# Minibinder mutations against a phage gp6-like head-tail connector protein

Target, a phage gp6-like head-tail connector protein from bacteria: MAEPLTLTEVKEYLRIDGEEENALLTALLSAAISHSENYLQAPLPSETPTPVKQALLILIGHFYEQRMGEDIPNVVYVLLSPYRAHLW

Starting binder: SPSDEELEELADELVELIRNRASYEELAALLRRYGIDEENSRDFRTAVAVSFAAAMTGDYRRIFEIIRKSKTVSPRIKRLAEAVLRR

Backbone model:
């Protein structure tokens, strides 16, 4: 229901025009959310904070722009880290 | 373009690579072997990017379901998604 990013925001970040890749971008957003929630060990915060939005955008860009075998940029985890649930 | 049988073989290999967190280049190389390559850049980008995202998240079903349900993705990529989801 409350999504952390709209496809419009994703398209603006990636400079994508048109709707031909909406399914791909929706799938990549879903992947980015799942990856982030796994790292946080919690759902994304309600009203997604700016650092979390930025982490999601970087993840989507990484998946979309065909990074040559590189791991997910460490800055994603730096941005997410303050929101991580504390564990035992 | 791959035959139905080749598509099933591709899906088997693709799921194995995804489960092993394969690199972008490994995923791209597999897709090229089965004829999904830069000659149709949109099909290629979709297949590689979705597979790479699946490899990084560990849950390929939700991602490929979004692709399977799409009305704008090419028939070839929908068939691949359907094959992957049977695994």
């Amino acid at each position: 229901m409350a999504e952390p990013l709209t496809l419009t925001e994703v398209k603006e970040y990636l400079r994508i025009d048109g709707e031909e890749e909406n399914a791909l971008l929706t799938a990549l957003l879903s992947a980015a959310i799942s990856h982030s929630e796994n790292y946080l060990q919690a759902p994304l915060p309600s009203e997604t904070p700016t650092p979390v939005k930025q982490a999601l955008l970087i993840l989507i860009g990484h998946f979309y722009e065909q990074r040559m075998g590189e791991d997910i940029p460490n800055v994603v985890y730096v941005l997410l880290s303050p929101y991580r649930a504390h564990l035992w | 373009s791959p035959s139905d049988e080749e598509l099933e073989e591709l899906a088997d290999e693709l799921v194995e690579l995804i489960r092993n967190r394969a690199s972008y280049e490994e995923l791209a190389a597999l897709l090229r072997r089965y004829g999904i390559d830069e000659e149709n850049s949109r099909d290629f980008r979709t297949a590689v990017a979705v597979s790479f995202a699946a490899a990084m998240t560990g849950d390929y079903r939700r991602i490929f379901e979004i692709i399977r349900k799409s009305k704008t993705v090419s028939p070839r990529i929908k068939r691949l998604a359907e094959a992957v989801l049977r695994r």

All structures and binding effects here were predicted by computation, and none was measured.

## Design 1: p.Ala49Trp and p.Arg62Leu

If tested, p.Ala49Trp with p.Arg62Leu should come out far behind the running best, the starting binder. Ala49, in binder helix 3, had lightly touched target Leu24, Leu28, Phe63 and Tyr64, while Arg62, in helix 4, grazed target Ser30. The mutant could not be placed reliably. Tryptophan may have been too bulky, though neither mutation was isolated.

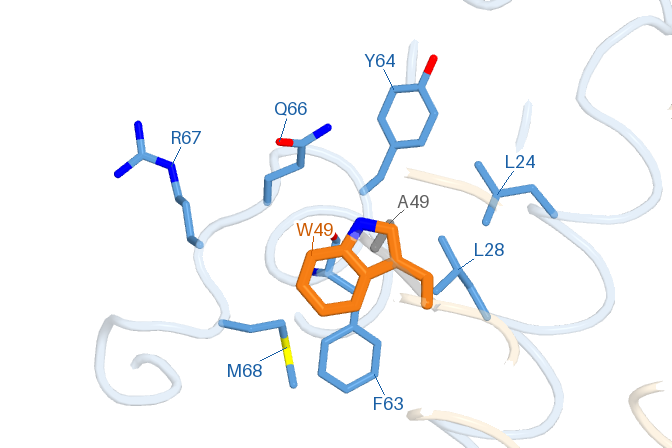
Binder p.Ala49Trp near target Leu24, Leu28, Phe63 and Tyr64, with the old side chain gray, the new one orange and target residues blue. Each close-up shows one of several predicted models, with close polar atoms joined by dashes; only those that persist from model to model count as bonds in the text.

## Design 2: p.Ser23Gln and p.Val73Arg

In the presence of p.Ser23Gln and p.Val73Arg, predicted binding appeared greatly diminished. Both lay in binder loops. Position 23 made no lasting contact before or after, and Arg73 lost valine's faint touch on target Ala23. Binder Arg45 also left target Leu24. These modest changes did not explain so large a drop.

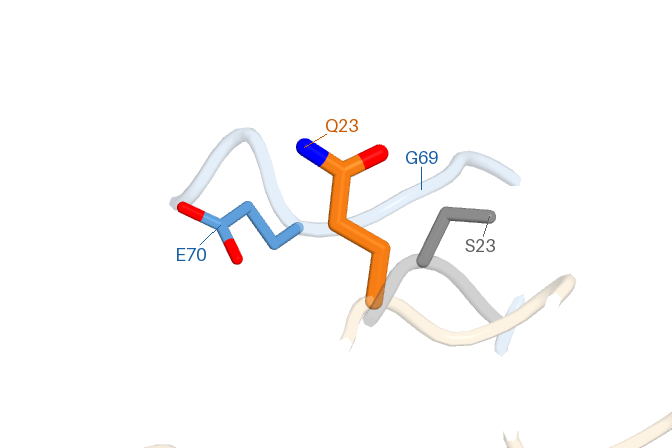
Binder p.Ser23Gln with target Gly69 and Glu70.

## Design 3: p.Tyr24Ala and p.Arg42Gln

The binder bearing p.Tyr24Ala and p.Arg42Gln underperformed the running best in the predictions. In binder helix 2, Tyr24 had rested against target Gln66, whereas alanine met Met68. In helix 3, Arg42 had lain against target Glu20, whereas glutamine met Glu21. Losing either the aromatic surface or the positive charge beside an acidic loop could have been responsible.

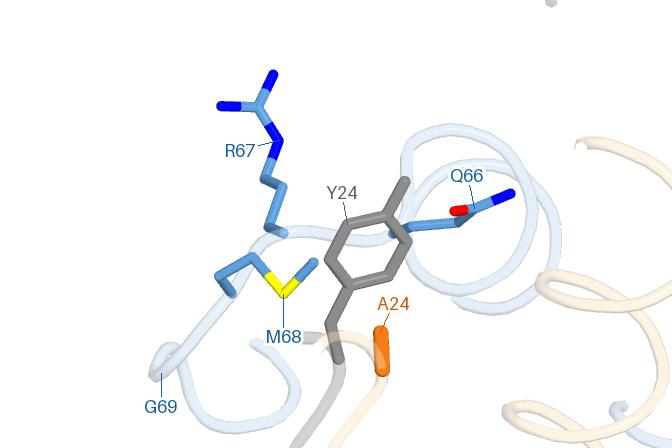
Binder p.Tyr24Ala with target Gln66 and Met68.

## Design 4: p.Ala49Met and p.Phe52Tyr

If p.Ala49Met and p.Phe52Tyr are tested together, they should come out ahead of the running best. Both sat in binder helix 3. Met49 settled against target Leu24 and Tyr64, which alanine had only brushed. Tyr52 kept phenylalanine's contacts with target His62 and Phe63 and added a hydrogen bond to His62. Flexible hydrophobic filling and the new hydroxyl may both have helped, and the pair was carried forward.

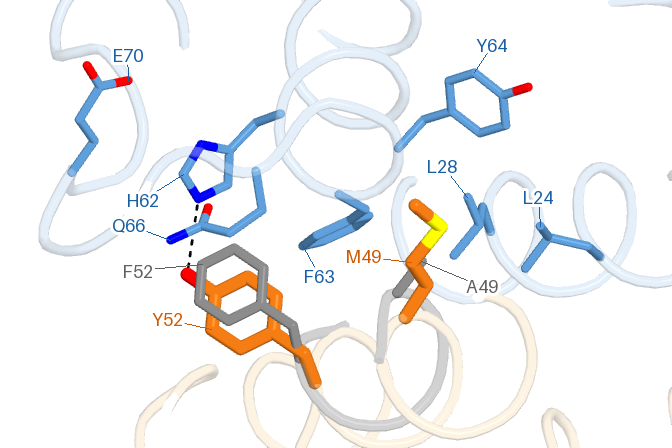
Binder p.Ala49Met and p.Phe52Tyr with target Leu24, His62, Phe63 and Tyr64.

## Design 5: p.Glu25Lys and p.Tyr52Met

With p.Glu25Lys and p.Tyr52Met present, modelled binding appeared sharply diminished. Glu25, in binder helix 2, had touched target Met68 and hydrogen-bonded to the Gly69 backbone; lysine held neither. Met52 lay against target Met68, giving up tyrosine's hold on His62 and Phe63. Methionine has neither ring nor hydroxyl, a plausible cause, although the charge reversal may also have mattered.

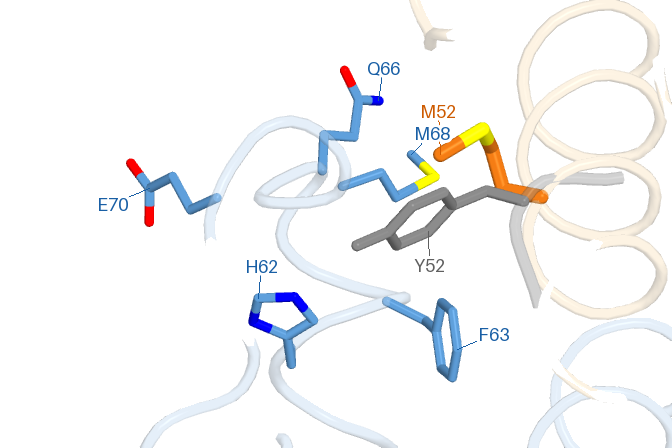
Binder p.Tyr52Met with target His62, Phe63 and Met68.

## Design 6: p.Ile63Leu and p.Val73Gln

The binder bearing p.Ile63Leu and p.Val73Gln was predicted to perform like the running best. In binder helix 4, Leu63 kept isoleucine's contact with target Ala31 and added Ala27. Gln73 only skimmed target Glu20, Ala23 and Leu24, much as valine had skimmed Ala23. A conservative swap and a peripheral one apparently changed little, and neither was kept.

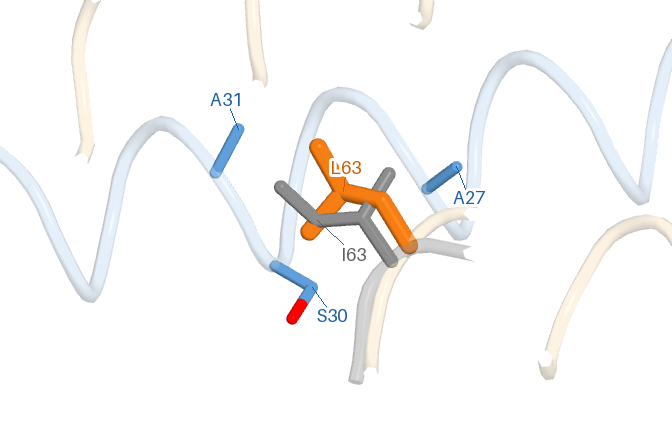
Binder p.Ile63Leu with target Ala27, Ser30 and Ala31.

## Design 7: p.Val50Asn and p.Ile67Tyr

If tested, the p.Val50Asn and p.Ile67Tyr pair should fall far behind the running best. Val50, in binder helix 3, had sat just within reach of target Leu24 and Ala27, and Ile67, in helix 4, had covered target Ala23 and Ala27. No trustworthy complex emerged for the mutant. A polar amide or a large ring may have suited this close, nonpolar surface poorly.

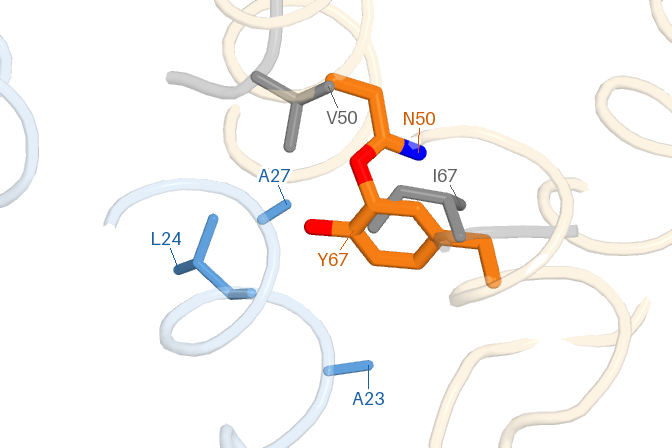
Binder p.Val50Asn and p.Ile67Tyr with target Ala23, Leu24 and Ala27.

## Design 8: p.Met56His and p.Thr57Trp

In the presence of p.Met56His and p.Thr57Trp, computed binding appeared diminished. In binder helix 3, Met56 had contacted target Phe63 and Ile72, with a backbone hydrogen bond to His35; histidine merely grazed His35. Thr57 had engaged target Ala31, Ser34 and Asn38, whereas tryptophan spread across Ala31, His35, Leu59, Phe63 and Ile72. That reach may have come at a price, since binder Tyr24, Glu25 and Arg45 all lost interactions.

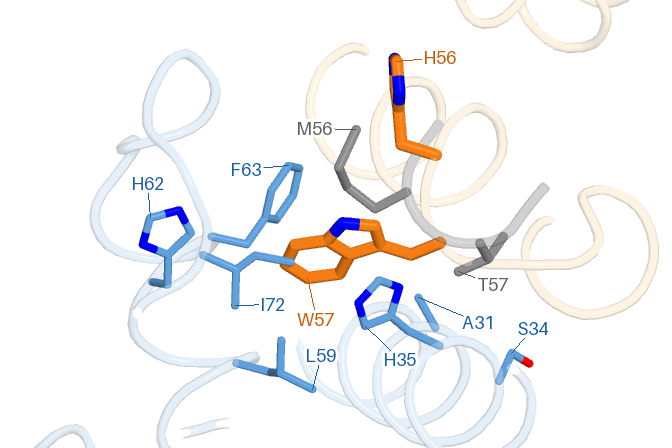
Binder p.Met56His and p.Thr57Trp with target Ala31, His35, Leu59, Phe63 and Ile72.

## Design 9: p.Met56Val and p.Ile63Gln

The binder bearing p.Met56Val and p.Ile63Gln outperformed the running best in the predictions. Val56 nestled against target His35 and Phe63, giving up methionine's reach to Ile72. Binder Gln63 kept isoleucine's contact with target Ala31, added Ala27 and hydrogen-bonded to Ser30. Leucine had also reached Ala27 without a gain in design 6, so the polar bond or the compact valine was the likelier benefit. Both mutations joined Met49 and Tyr52 in the running best.

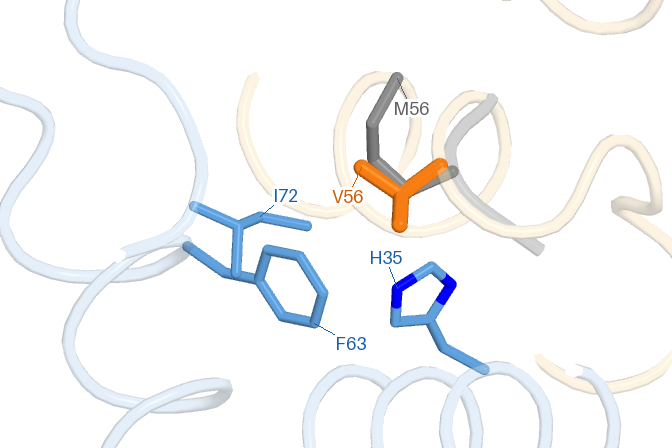
Binder p.Met56Val with target His35, Phe63 and Ile72.

## Design 10: p.Ala53Trp and p.Val56Tyr

If p.Ala53Trp and p.Val56Tyr are tested, they should trail the running best by a wide margin. Ala53, in binder helix 3, had rested on target Phe63. Tryptophan added Leu28, His62, Met68 and a hydrogen bond to the Phe63 backbone, but binder Tyr56 kept only a marginal hold near target His35 and Asn38. Binder Tyr52 lost its bond to target His62, suggesting that the added rings disturbed a close fit.

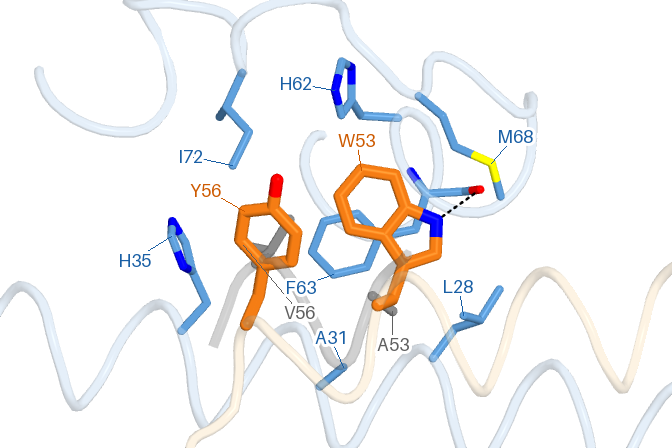
Binder p.Ala53Trp and p.Val56Tyr with target Leu28, His35, His62 and Phe63.

## Design 11: p.Ala53Gln and p.Ile66Thr

In the presence of p.Ala53Gln and p.Ile66Thr, predicted binding appeared much diminished. Binder Gln53 reached target Ala31 as well as Phe63, putting an amide against nonpolar residues. In helix 4, Ile66 had spanned target Ala23, Thr26 and Ala27, but the smaller threonine retained only Thr26. Binder Arg45 and Tyr52 lost their hydrogen bonds to target Tyr64 and His62. Crowding, lost hydrophobic cover or both could have explained the result.

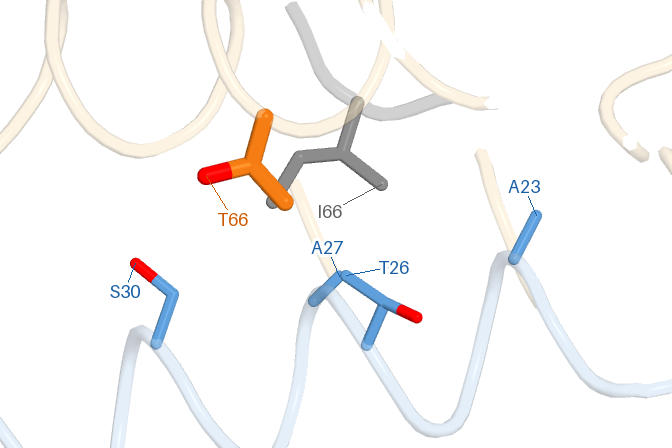
Binder p.Ile66Thr with target Ala23, Thr26 and Ala27.

## Design 12: p.Glu25Tyr and p.Thr46Trp

The binder bearing p.Glu25Tyr and p.Thr46Trp was computed to perform about as well as the running best. Glu25 by then only brushed target Met68, and tyrosine leaned on Gly69. In helix 3, Trp46 covered target Glu21, Ala23 and Leu24, where threonine had just grazed Leu24. These gains may have been offset when binder Arg42 left target Glu20 and Arg45 lost its bond to target Tyr64. Neither mutation was kept.

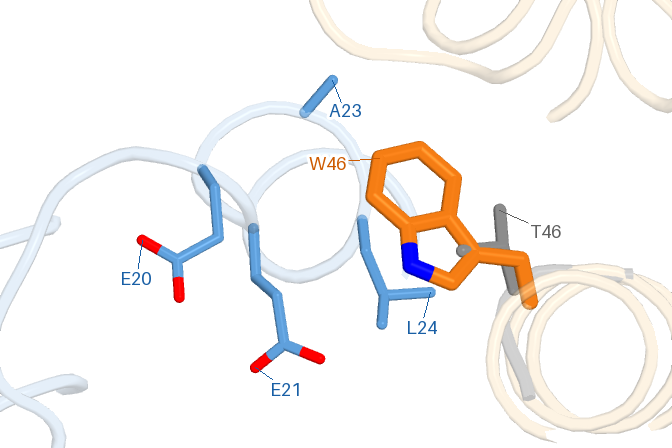
Binder p.Thr46Trp with target Glu21, Ala23 and Leu24.

## Design 13: p.Glu25Ser and p.Ile66Lys

If tested, p.Glu25Ser with p.Ile66Lys should come out far behind the running best. Binder Ser25 lost glutamate's slight touch on target Met68. Binder Lys66 only skirted target Thr26 and Ser30, abandoning isoleucine's contacts with Ala23 and Ala27. The binder shifted, and its Arg45 lost the salt bridge to target Glu21. As with threonine, a more polar side chain seemed a poor replacement for Ile66.

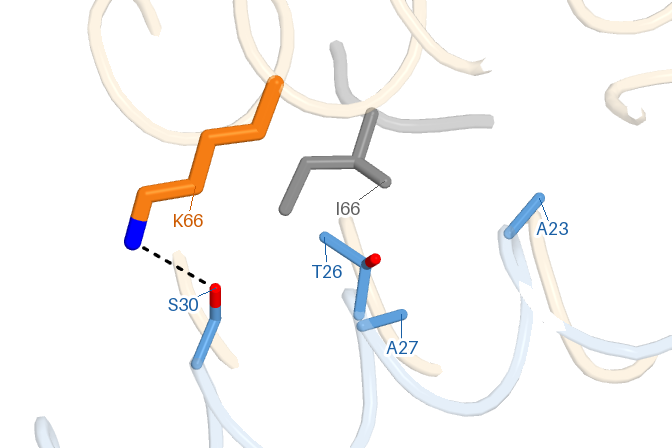
Binder p.Ile66Lys with target Ala23, Thr26, Ala27 and Ser30.

## Design 14: p.Met49Glu and p.Ala53Val

With p.Met49Glu and p.Ala53Val present, modelled binding appeared strongly diminished. Binder Glu49 made only glancing contacts where methionine had fitted against target Leu24 and Tyr64, and a carboxylate is costly to bury among hydrophobic residues. Binder Val53 added target Leu28 and Ala31 to Phe63, yet neighbouring Tyr52 came away from target His62. Even modest enlargement of Ala53 may have been too much.

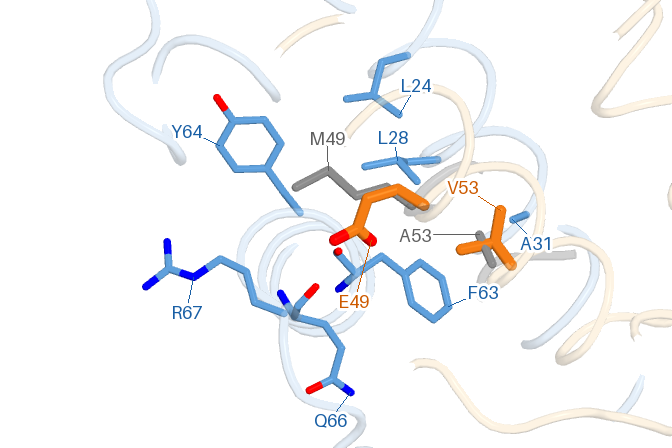
Binder p.Met49Glu and p.Ala53Val with target Leu24, Leu28, Ala31, Phe63 and Tyr64.

## Design 15: p.Glu25Lys and p.Arg45Tyr

The binder bearing p.Glu25Lys and p.Arg45Tyr badly underperformed the running best in the predictions. Lys25 again found no stable partner. Arg45, in binder helix 3, had formed a salt bridge with target Glu21 while lying against and hydrogen-bonding to Tyr64. Tyrosine contacted only target Gln66. Losing that charged link was the more obvious cost, though Lys25 could have contributed.

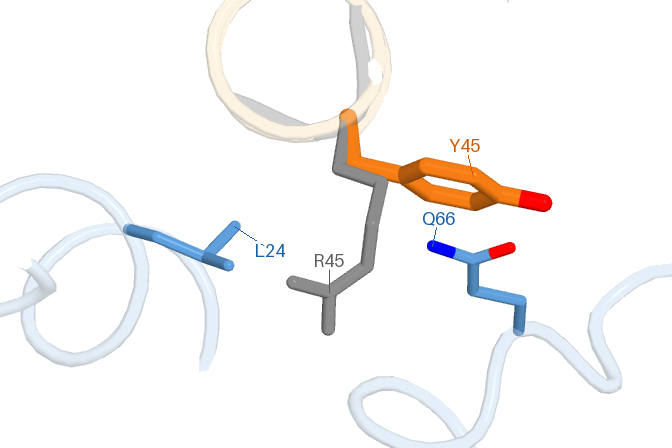
Binder p.Arg45Tyr with target Leu24 and Gln66, the old binder laid onto the new pose.

## Design 16: p.Tyr52His and p.Ala53Gln

If p.Tyr52His and p.Ala53Gln are tested, they should finish far behind the running best. Binder His52 sustained none of tyrosine's contacts with target His62, Phe63 and Gln66. Gln53 again met target Ala31 and Phe63, while binder Val56 lost target His35 and Phe63. A shorter ring beside a larger neighbour may have unseated this stretch of helix 3.

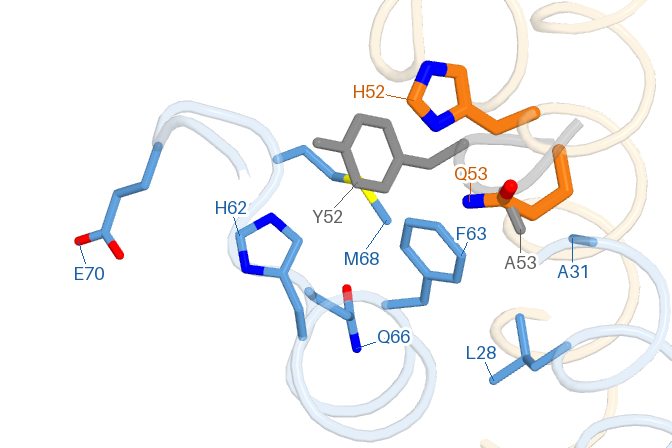
Binder p.Tyr52His and p.Ala53Gln with target Ala31, His62, Phe63 and Gln66.

## Design 17: p.Tyr24Phe and p.Tyr52Phe

In the presence of p.Tyr24Phe and p.Tyr52Phe, predicted binding appeared diminished. Each mutation removed a hydroxyl. Binder Phe24 kept target Gln66 and added Met68, whereas Phe52 retained only target Phe63, losing Gln66 and the hydrogen bond to His62. This pointed to the Tyr52 hydroxyl as useful, without isolating it.

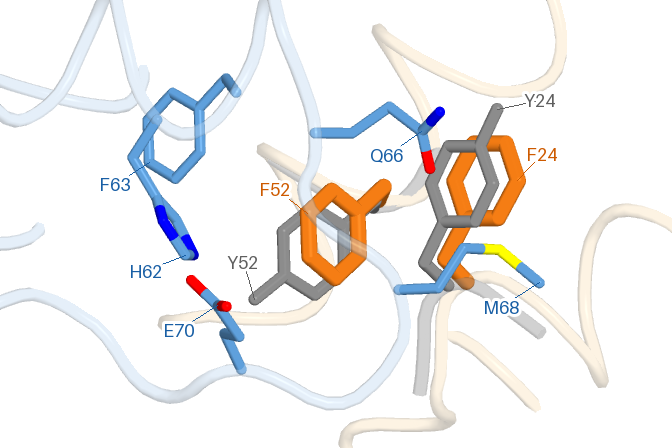
Binder p.Tyr24Phe and p.Tyr52Phe with target His62, Phe63, Gln66 and Met68.

## The final binder and the target's preferences

Design 9 was the best overall, carrying p.Ala49Met, p.Phe52Tyr, p.Met56Val and p.Ile63Gln. It was predicted to improve on the starting binder, and its interface was modelled with confidence.

Final binder: SPSDEELEELADELVELIRNRASYEELAALLRRYGIDEENSRDFRTAVMVSYAAAVTGDYRRQFEIIRKSKTVSPRIKRLAEAVLRR

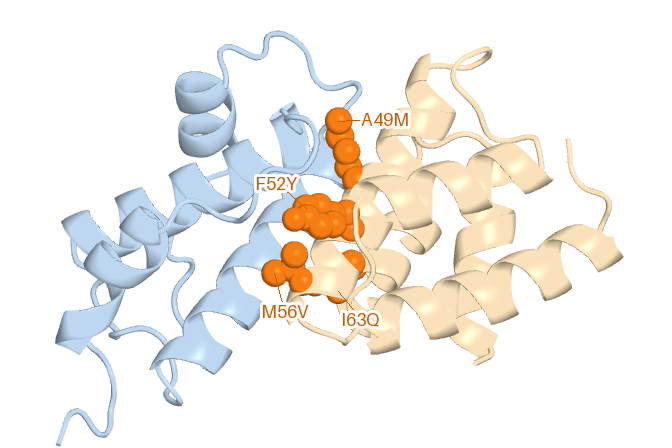
The whole final complex, with the target pale blue, the binder pale orange and side chains that differ from the start as orange spheres.

Mutations came in pairs, so preferences at single positions remained inferences. Along binder helix 3, the predictions favored Arg45 linking target Glu21 and Tyr64, a flexible hydrophobic Met49 against target Leu24 and Tyr64, and Tyr52 offering its ring and hydroxyl to target His62. They favored compact side chains next: Ala53 and Val56 against target Phe63, and Thr57 along target Ala31, Ser34 and His35.

In binder helix 4, they favored Gln63 hydrogen-bonding to target Ser30, with aliphatic Ile66 and Ile67 covering the target helix around Ala23. At the edges, they supported keeping binder Tyr24 against target Gln66 and Arg42 beside target Glu20.

The predictions disfavored designs that enlarged binder Ala53, put rings at binder positions 56, 57 or 67, placed tryptophan or glutamate at 49, made 66 polar, or replaced Arg45 or Tyr52. Extra contacts from bulky residues repeatedly came with losses elsewhere, and the favored designs combined snug hydrophobic fit with well-placed hydrogen bonds.